Designing an antibody Fv against a Shewanella biotin/lipoyl-binding protein

A lysine sat beside a methionine in a short loop between two strands of the target, a biotin/lipoyl-binding protein from Shewanella, and the antibody Fv was modelled against that loop. All structures and binding effects here were predicted by computation, and none was measured.

Target sequence: MAEQVEVKIPGSVWKVLVEVGDKVEAGDVLFILEVMKTEVPHEAPIAGEITKIFIGEGSIVDAQDPAIEIS

Starting design: VH: QVQLQESGPGLVKPSETLSLTCTVSGGSIDNSSDASGWIRQPPGKGLEWIGSIYSSGTTYYNPSLKSRVTISVDTSKNQFSLKMNSMTAADTAVYYCARDFDYHESRTGQLLSLNFGYWGQGTLVTVSS VL: QSALTQPPSVSGAPGQRVAISCTGSSAKTGLGAEVHWYQQLPRTAPKLLIYGNDKRSSGVPDRFSGSQSGTSASLVITGLQPEDEADYFCQSVDVSLLALVFGTGTKVTVL

Numbering is sequential along each chain and follows no antibody scheme. Binder residues carry VH or VL, and residues without a prefix are the target's. Each trial was made on, and compared with, the best design so far, called the template.

At the start, VH W49, VH Y60, VH L114 and VL L100 lay against M36, while VH D102 formed a salt bridge with K37. Further along CDR-H3, VH R107 rested on W14 and paired with E34 and E39, and VH L111 covered T38 and E39. VL L98 touched I9.

As a result of VH S113R, the first trial, predicted affinity decreased. This CDR-H3 serine had only grazed M36, K37 and T38, and the variant could not be placed reliably on the target. A long, positive side chain may have been hard to accommodate so near K37. The template was unchanged.

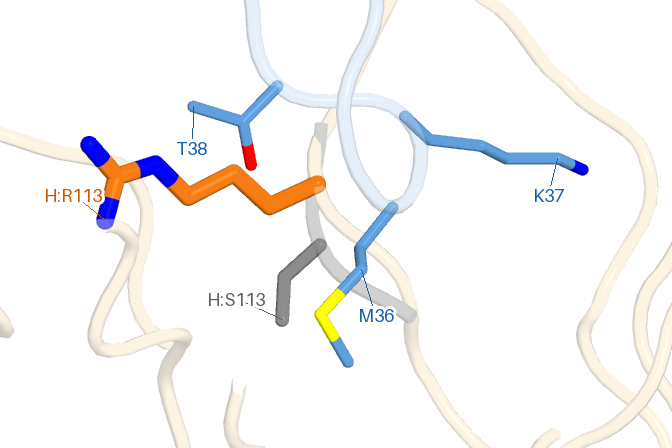
VH S113R is shown with the old side chain in gray, the new one in orange, and target residues M36, K37 and T38 in blue. The close-ups each come from a single predicted structure, whose polar contacts are dashed; the description keeps to bonds found in a majority of the models.

The VH Y60R/L112I mutant was predicted to be affinity-reducing. VH Y60 in CDR-H2 had hydrogen-bonded to the P10 backbone and lain against P10, V35 and M36. VH L112 in CDR-H3 had contacted K37 and made a backbone hydrogen bond to T38. Arginine seemed a poor match for the tyrosine's nonpolar surroundings, but no dependable complex emerged and the changes were not separated. Neither was kept.

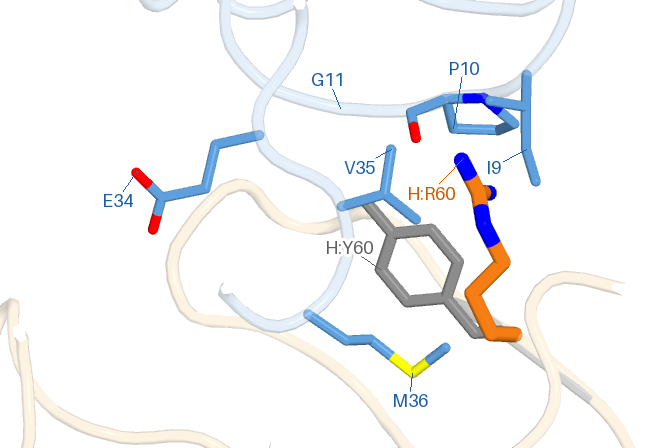
VH Y60R is overlaid on the earlier design's pose, near P10, V35 and M36.

VH L111H/L114I was modelled as a probable impairment and was dropped. Of these CDR-H3 leucines, VH L111 had covered T38 and E39, while VH L114 had lain against M36 and K37 and bonded to M36 backbone to backbone. The variant's binding geometry was uncertain, so the more polar histidine, the differently branched isoleucine or both could have been responsible.

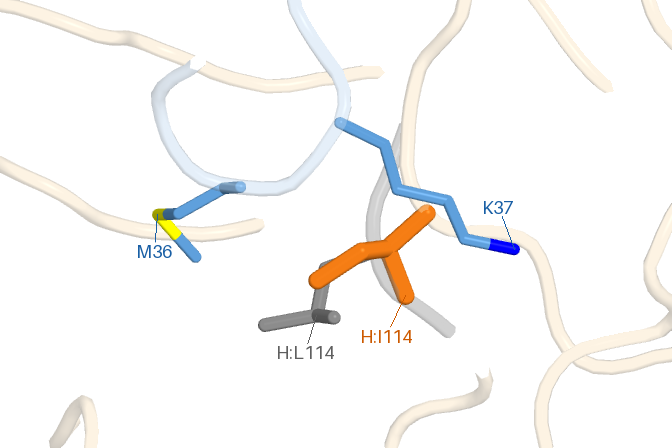
VH L114I is shown beside M36 and K37.

The VH D100M/VL V95P changes were predicted to hurt binding. VH D100 in CDR-H3 had been in marginal contact with K37, as had VL V95 in CDR-L3 with T38. Those light contacts did not explain the result, and the variant had no trustworthy pose. Removing a negative charge near the lysine or constraining a loop with proline might have mattered. The template stood.

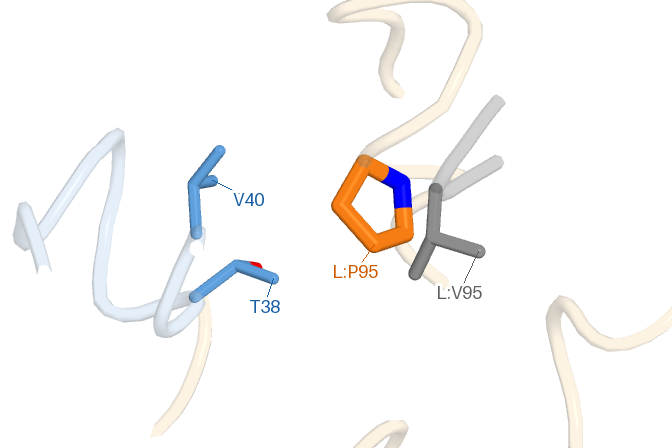
VL V95P is overlaid on the earlier design's pose, near T38 and V40.

With VL L100R, computed affinity fell sharply. The CDR-L3 leucine had rested against M36, and the arginine's contacts could not be established. Putting a charge into the hydrophobic cluster around the methionine was a likely cause, and the leucine stayed.

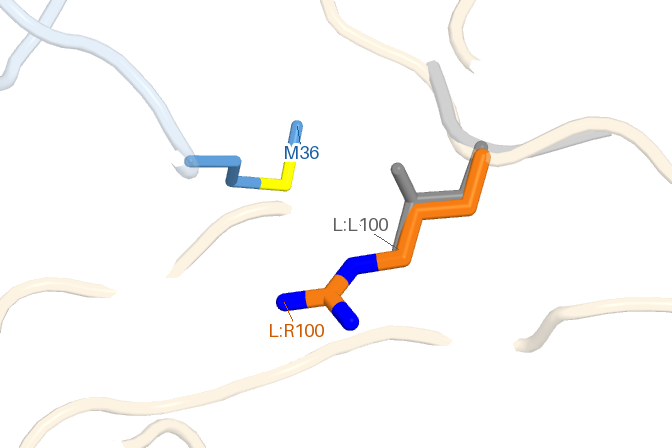
VL L100R is overlaid on the earlier design's pose, next to M36.

VH A35L was classed as affinity-enhancing in the predictions. The CDR-H1 alanine had made no lasting contact, whereas leucine reached K37. VH Y54 also gained hydrogen bonds to E34 and the K37 backbone, although VH D102 lost its salt bridge to K37 and VL L100 its packing on M36. The benefit may have come from this wider resettling as much as from the leucine itself. The variant became the template.

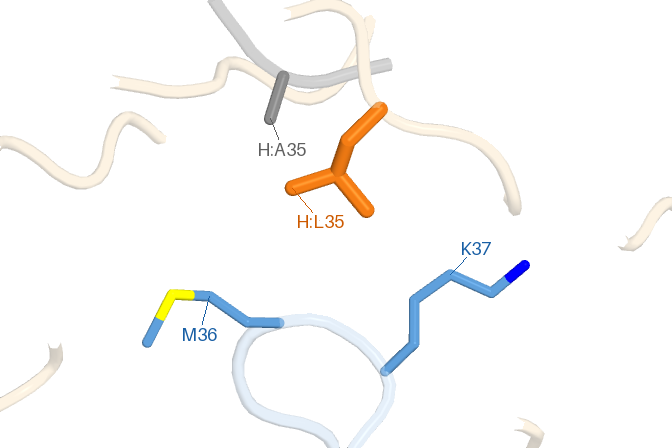
VH A35L is shown beside M36 and K37.

For VH Y54R/L112D, the prediction was a probable impairment. At VH 54 in CDR-H2, arginine formed a salt bridge with E34 in place of the tyrosine's hydrogen bonds to E34 and the K37 backbone. Aspartate at VH 112 only brushed K37, as the leucine did in this template. Elsewhere, VH R107 came off W14 and VH L114 lost its backbone bond to M36. The new charge pair apparently did not cover these losses, and both changes were discarded.

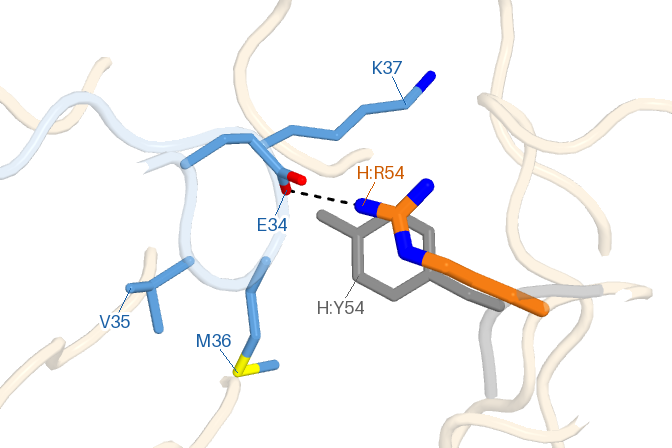
VH Y54R is shown with E34, V35, M36 and K37.

VH Y60V/VL L100D was computed to hurt binding severely and was not kept. In the template, VH Y60 leaned on M36 and VL L100 lay just within reach of it. No reliable arrangement was found for the variant. Removing an aromatic ring and adding an acid could each have spoiled the methionine's nonpolar surroundings.

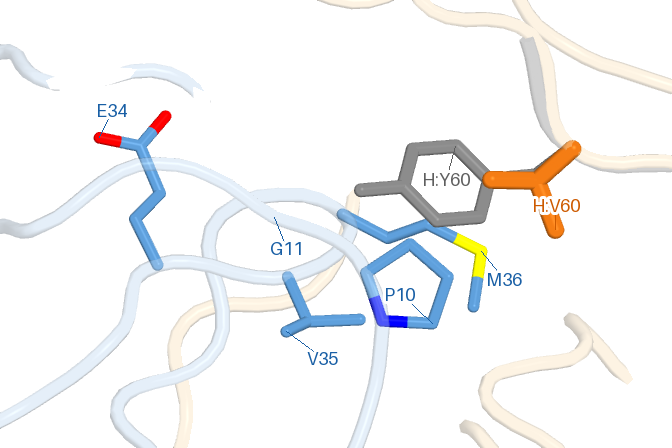
VH Y60V is overlaid on the earlier design's pose, near P10, V35 and M36.

As a result of VH Y54F, predicted affinity dropped steeply. The change removed only the hydroxyl, through which the tyrosine had bonded to E34 and the K37 backbone. Although the variant's own contacts were unresolved, this suggested that a ring alone was insufficient and that the hydrogen bonds helped position the target loop. The tyrosine was retained.

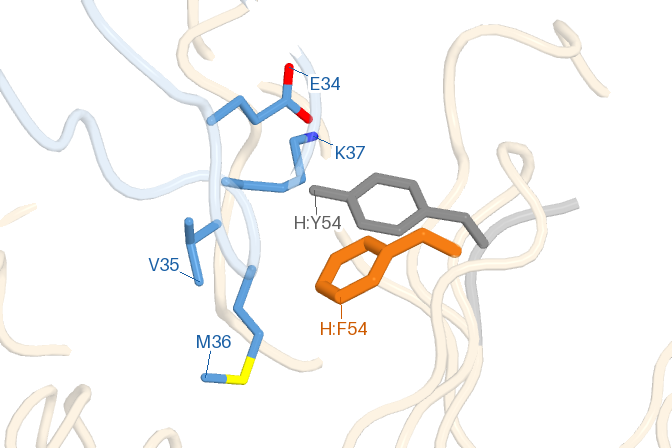
VH Y54F is overlaid on the earlier design's pose, near E34, V35, M36 and K37.

The VL V93N mutant was predicted to be strongly affinity-reducing. This CDR-L3 valine had packed against M36, and the variant gave no convincing bound model. Asparagine is close to valine in size but polar, so the methionine probably needed a hydrophobic neighbour here. The template kept its valine.

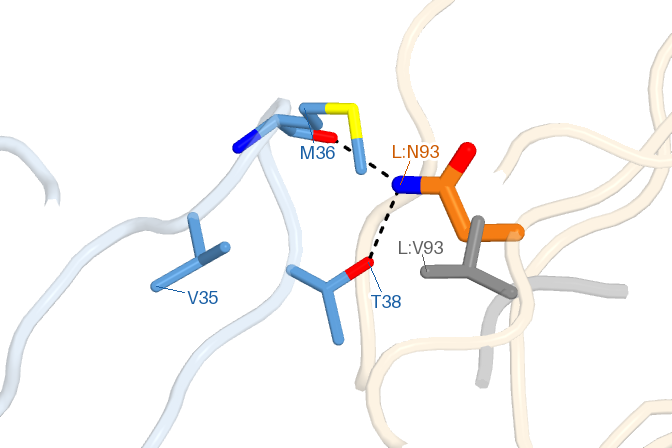
VL V93N is shown with V35, M36 and T38.

VH S113G/VL G32S was modelled as a probable improvement. VH S113 had by now been resting on T38, and the glycine instead made a main-chain hydrogen bond with the K37 backbone. VH S56 also gained contact with I60. VL 32 in CDR-L1 had no persistent target contact before or after. Glycine's flexibility may have let CDR-H3 fit the target loop more closely, but its effect was not isolated. Both changes entered the template.

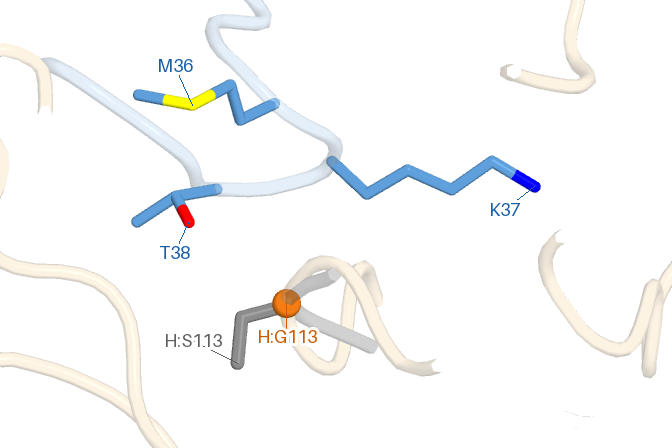
VH S113G is shown with M36, K37 and T38.

The VH D30S/VL L98V changes were predicted to help binding, and both were carried forward. VH 30 in CDR-H1 made no regular contact as either residue, and valine at VL 98 in CDR-L3 lay against I9 as leucine had. The contact between VH S56 and I60 disappeared. These contacts did not account for the gain.

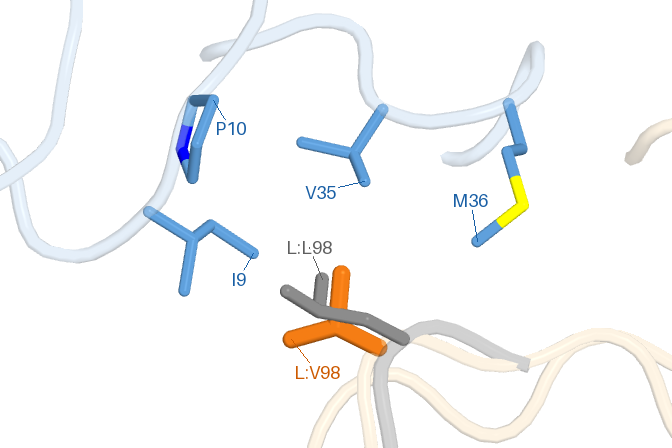
VL L98V is shown with I9, P10, V35 and M36.

With VH L111A, computed affinity decreased. The leucine had spread across W14, E34, K37, T38 and E39, with a backbone hydrogen bond to E39, whereas alanine touched only K37. VH L35 came off M36, and VH Y54 lost its bonds to E34 and the M36 backbone. VH Y54 and VH T58 picked up I60, and VH T58 bonded to D62, but this apparently could not replace the leucine's broad coverage. The template stayed as it was.

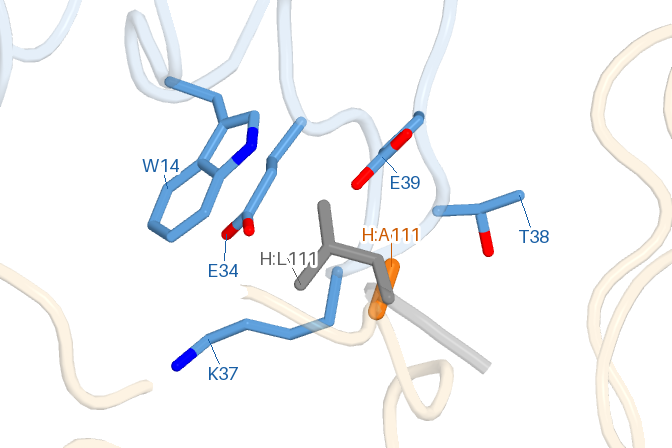
VH L111A is shown with W14, E34, K37, T38 and E39.

VH Q110E/L114F was classed as affinity-reducing in the predictions and was set aside. VH Q110 in CDR-H3 had skimmed E39, and glutamate made no stable contact. Phenylalanine at VH 114 preserved the backbone bond and packing with M36 and reached K37 too. The contacts offered no clear cause, though repulsion from E39 or an awkward fit of the larger ring was possible.

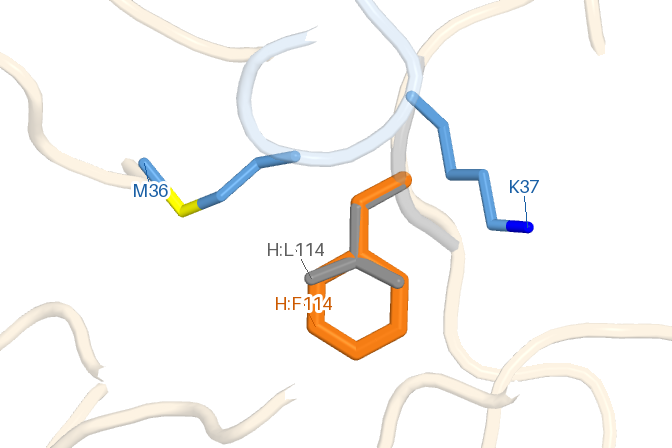
VH L114F is shown beside M36 and K37.

For VH L35G, the prediction was a probable wash. Glycine gave up the leucine's packing on M36 and K37, and VH Y54 lost its hydrogen bonds to E34 and the backbones of M36 and K37, while VH S56 regained I60. Why those losses cost so little was unclear, but a large hydrophobic residue did not appear essential at VH 35. The template kept the leucine.

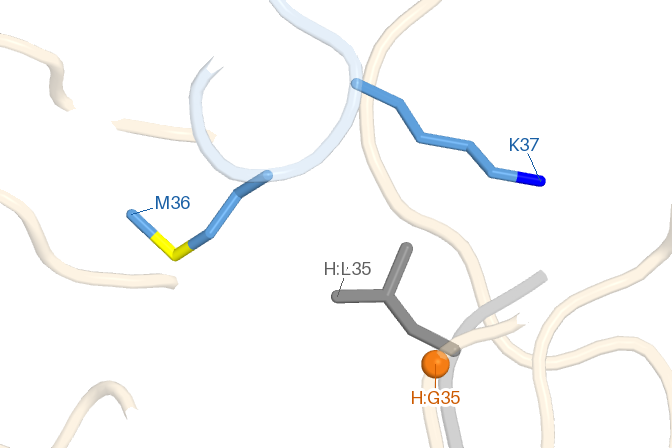
VH L35G is shown beside M36 and K37.

The VH L35E change was predicted to help binding and was taken into the template. Glutamate made only glancing contact with M36 and K37, where leucine had packed against both. However, VH Y54 now lay against both residues, and VH L114 against K37. Together with the alanine, leucine and glycine results, this suggested that VH 35 acted largely through how its neighbours settled. A negative charge near K37 may also have helped, although the glutamate showed no salt bridge.

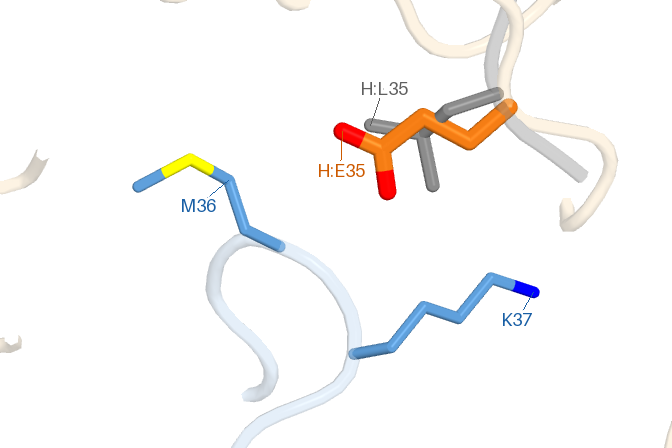
VH L35E is shown beside M36 and K37.

As a result of VH L114I, this time alone, predicted affinity decreased greatly. Isoleucine kept the backbone bond with M36 and the packing on M36 and K37, and VL L100 gained contact with M36. Yet VH Y54 lost its packing and hydrogen bond with E34, along with its bond to the M36 backbone. Branching closer to the main chain may have nudged the target loop away from the tyrosine. The leucine was retained.

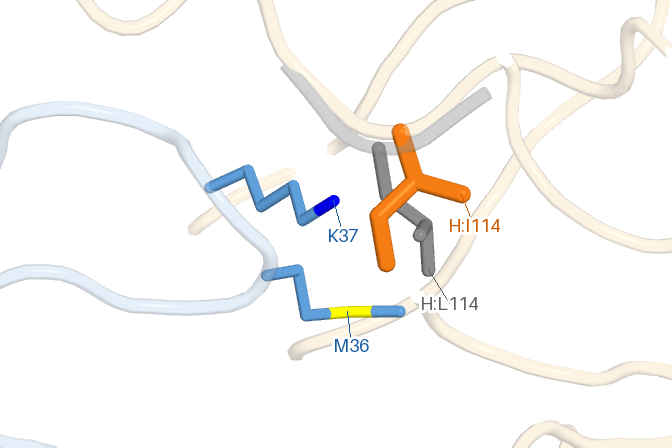
VH L114I is shown with M36 and K37.

The VH Y60D mutant was predicted to be affinity-reducing. Aspartate still touched M36 but lacked the tyrosine's packing on P10 and V35 and its bond to the P10 backbone. VH Y54 also lost packing on E34 and M36 and its bond to the M36 backbone. A new backbone bond from VH L111 to E39 and contact between VL V98 and V35 apparently did not compensate. A short acid seemed ill suited to this nonpolar patch, and it was not kept.

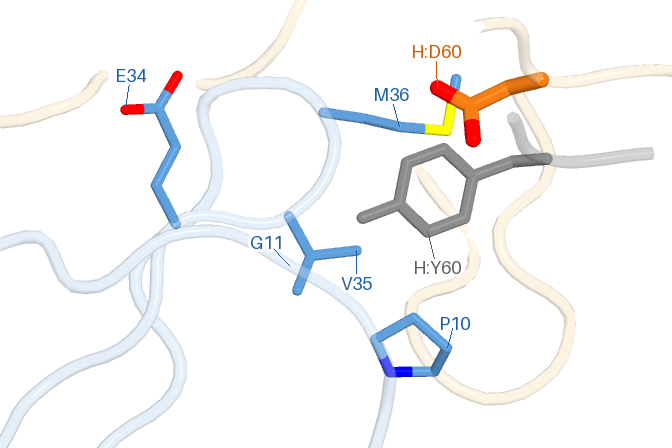
VH Y60D is shown near P10, V35 and M36.

The best design overall carried VH D30S/A35E/S113G and VL G32S/L98V. It was predicted to bind far better than the starting design, and its interface was modelled with confidence.

Final design: VH: QVQLQESGPGLVKPSETLSLTCTVSGGSISNSSDESGWIRQPPGKGLEWIGSIYSSGTTYYNPSLKSRVTISVDTSKNQFSLKMNSMTAADTAVYYCARDFDYHESRTGQLLGLNFGYWGQGTLVTVSS VL: QSALTQPPSVSGAPGQRVAISCTGSSAKTGLSAEVHWYQQLPRTAPKLLIYGNDKRSSGVPDRFSGSQSGTSASLVITGLQPEDEADYFCQSVDVSLVALVFGTGTKVTVL

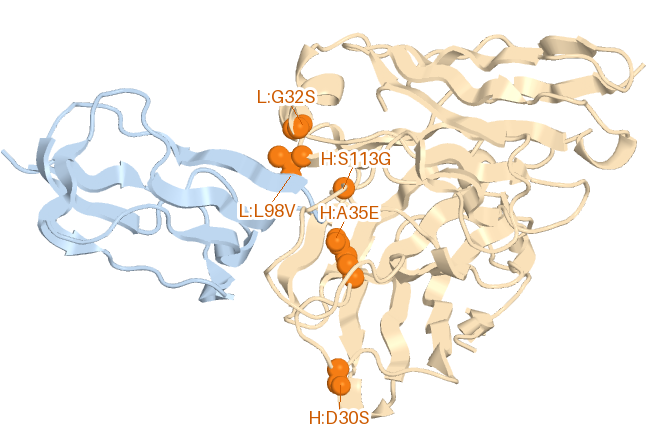
The whole final complex is shown with the target in pale blue, the binder in pale orange and the side chains that differ from the start as orange spheres.

The predictions favored a binder that held M36 in nonpolar surroundings and offered polar partners to K37 and the loop backbone. VH W49, VH Y54, VH Y60, VH L114 and VL V93 surrounded the methionine. K37 formed a salt bridge with VH D100 and hydrogen bonds with the backbones of VH S33 and VH G113. Tyrosine was preferred at VH 54 and VH 60, where it could both pack and hydrogen-bond. Leucine was preferred at VH 111, probably for its reach across the strands, and at VH 114, probably for its shape. Glutamate did best of the residues tried at VH 35, and glycine at VH 113 was favored as part of a pair. Around this core, VH R107 engaged V13, W14 and K15, VL V95 covered T38 and V40, and VL V98 met I9.

The predictions disfavored charged or polar replacements for the methionine's neighbours at VH 60, VL 93 and VL 100, as well as arginine at VH 113 and alanine at VH 111. They also argued against treating conservative changes as safe, since removing the hydroxyl of VH Y54 and moving the branch point of VH L114 caused some of the largest predicted losses.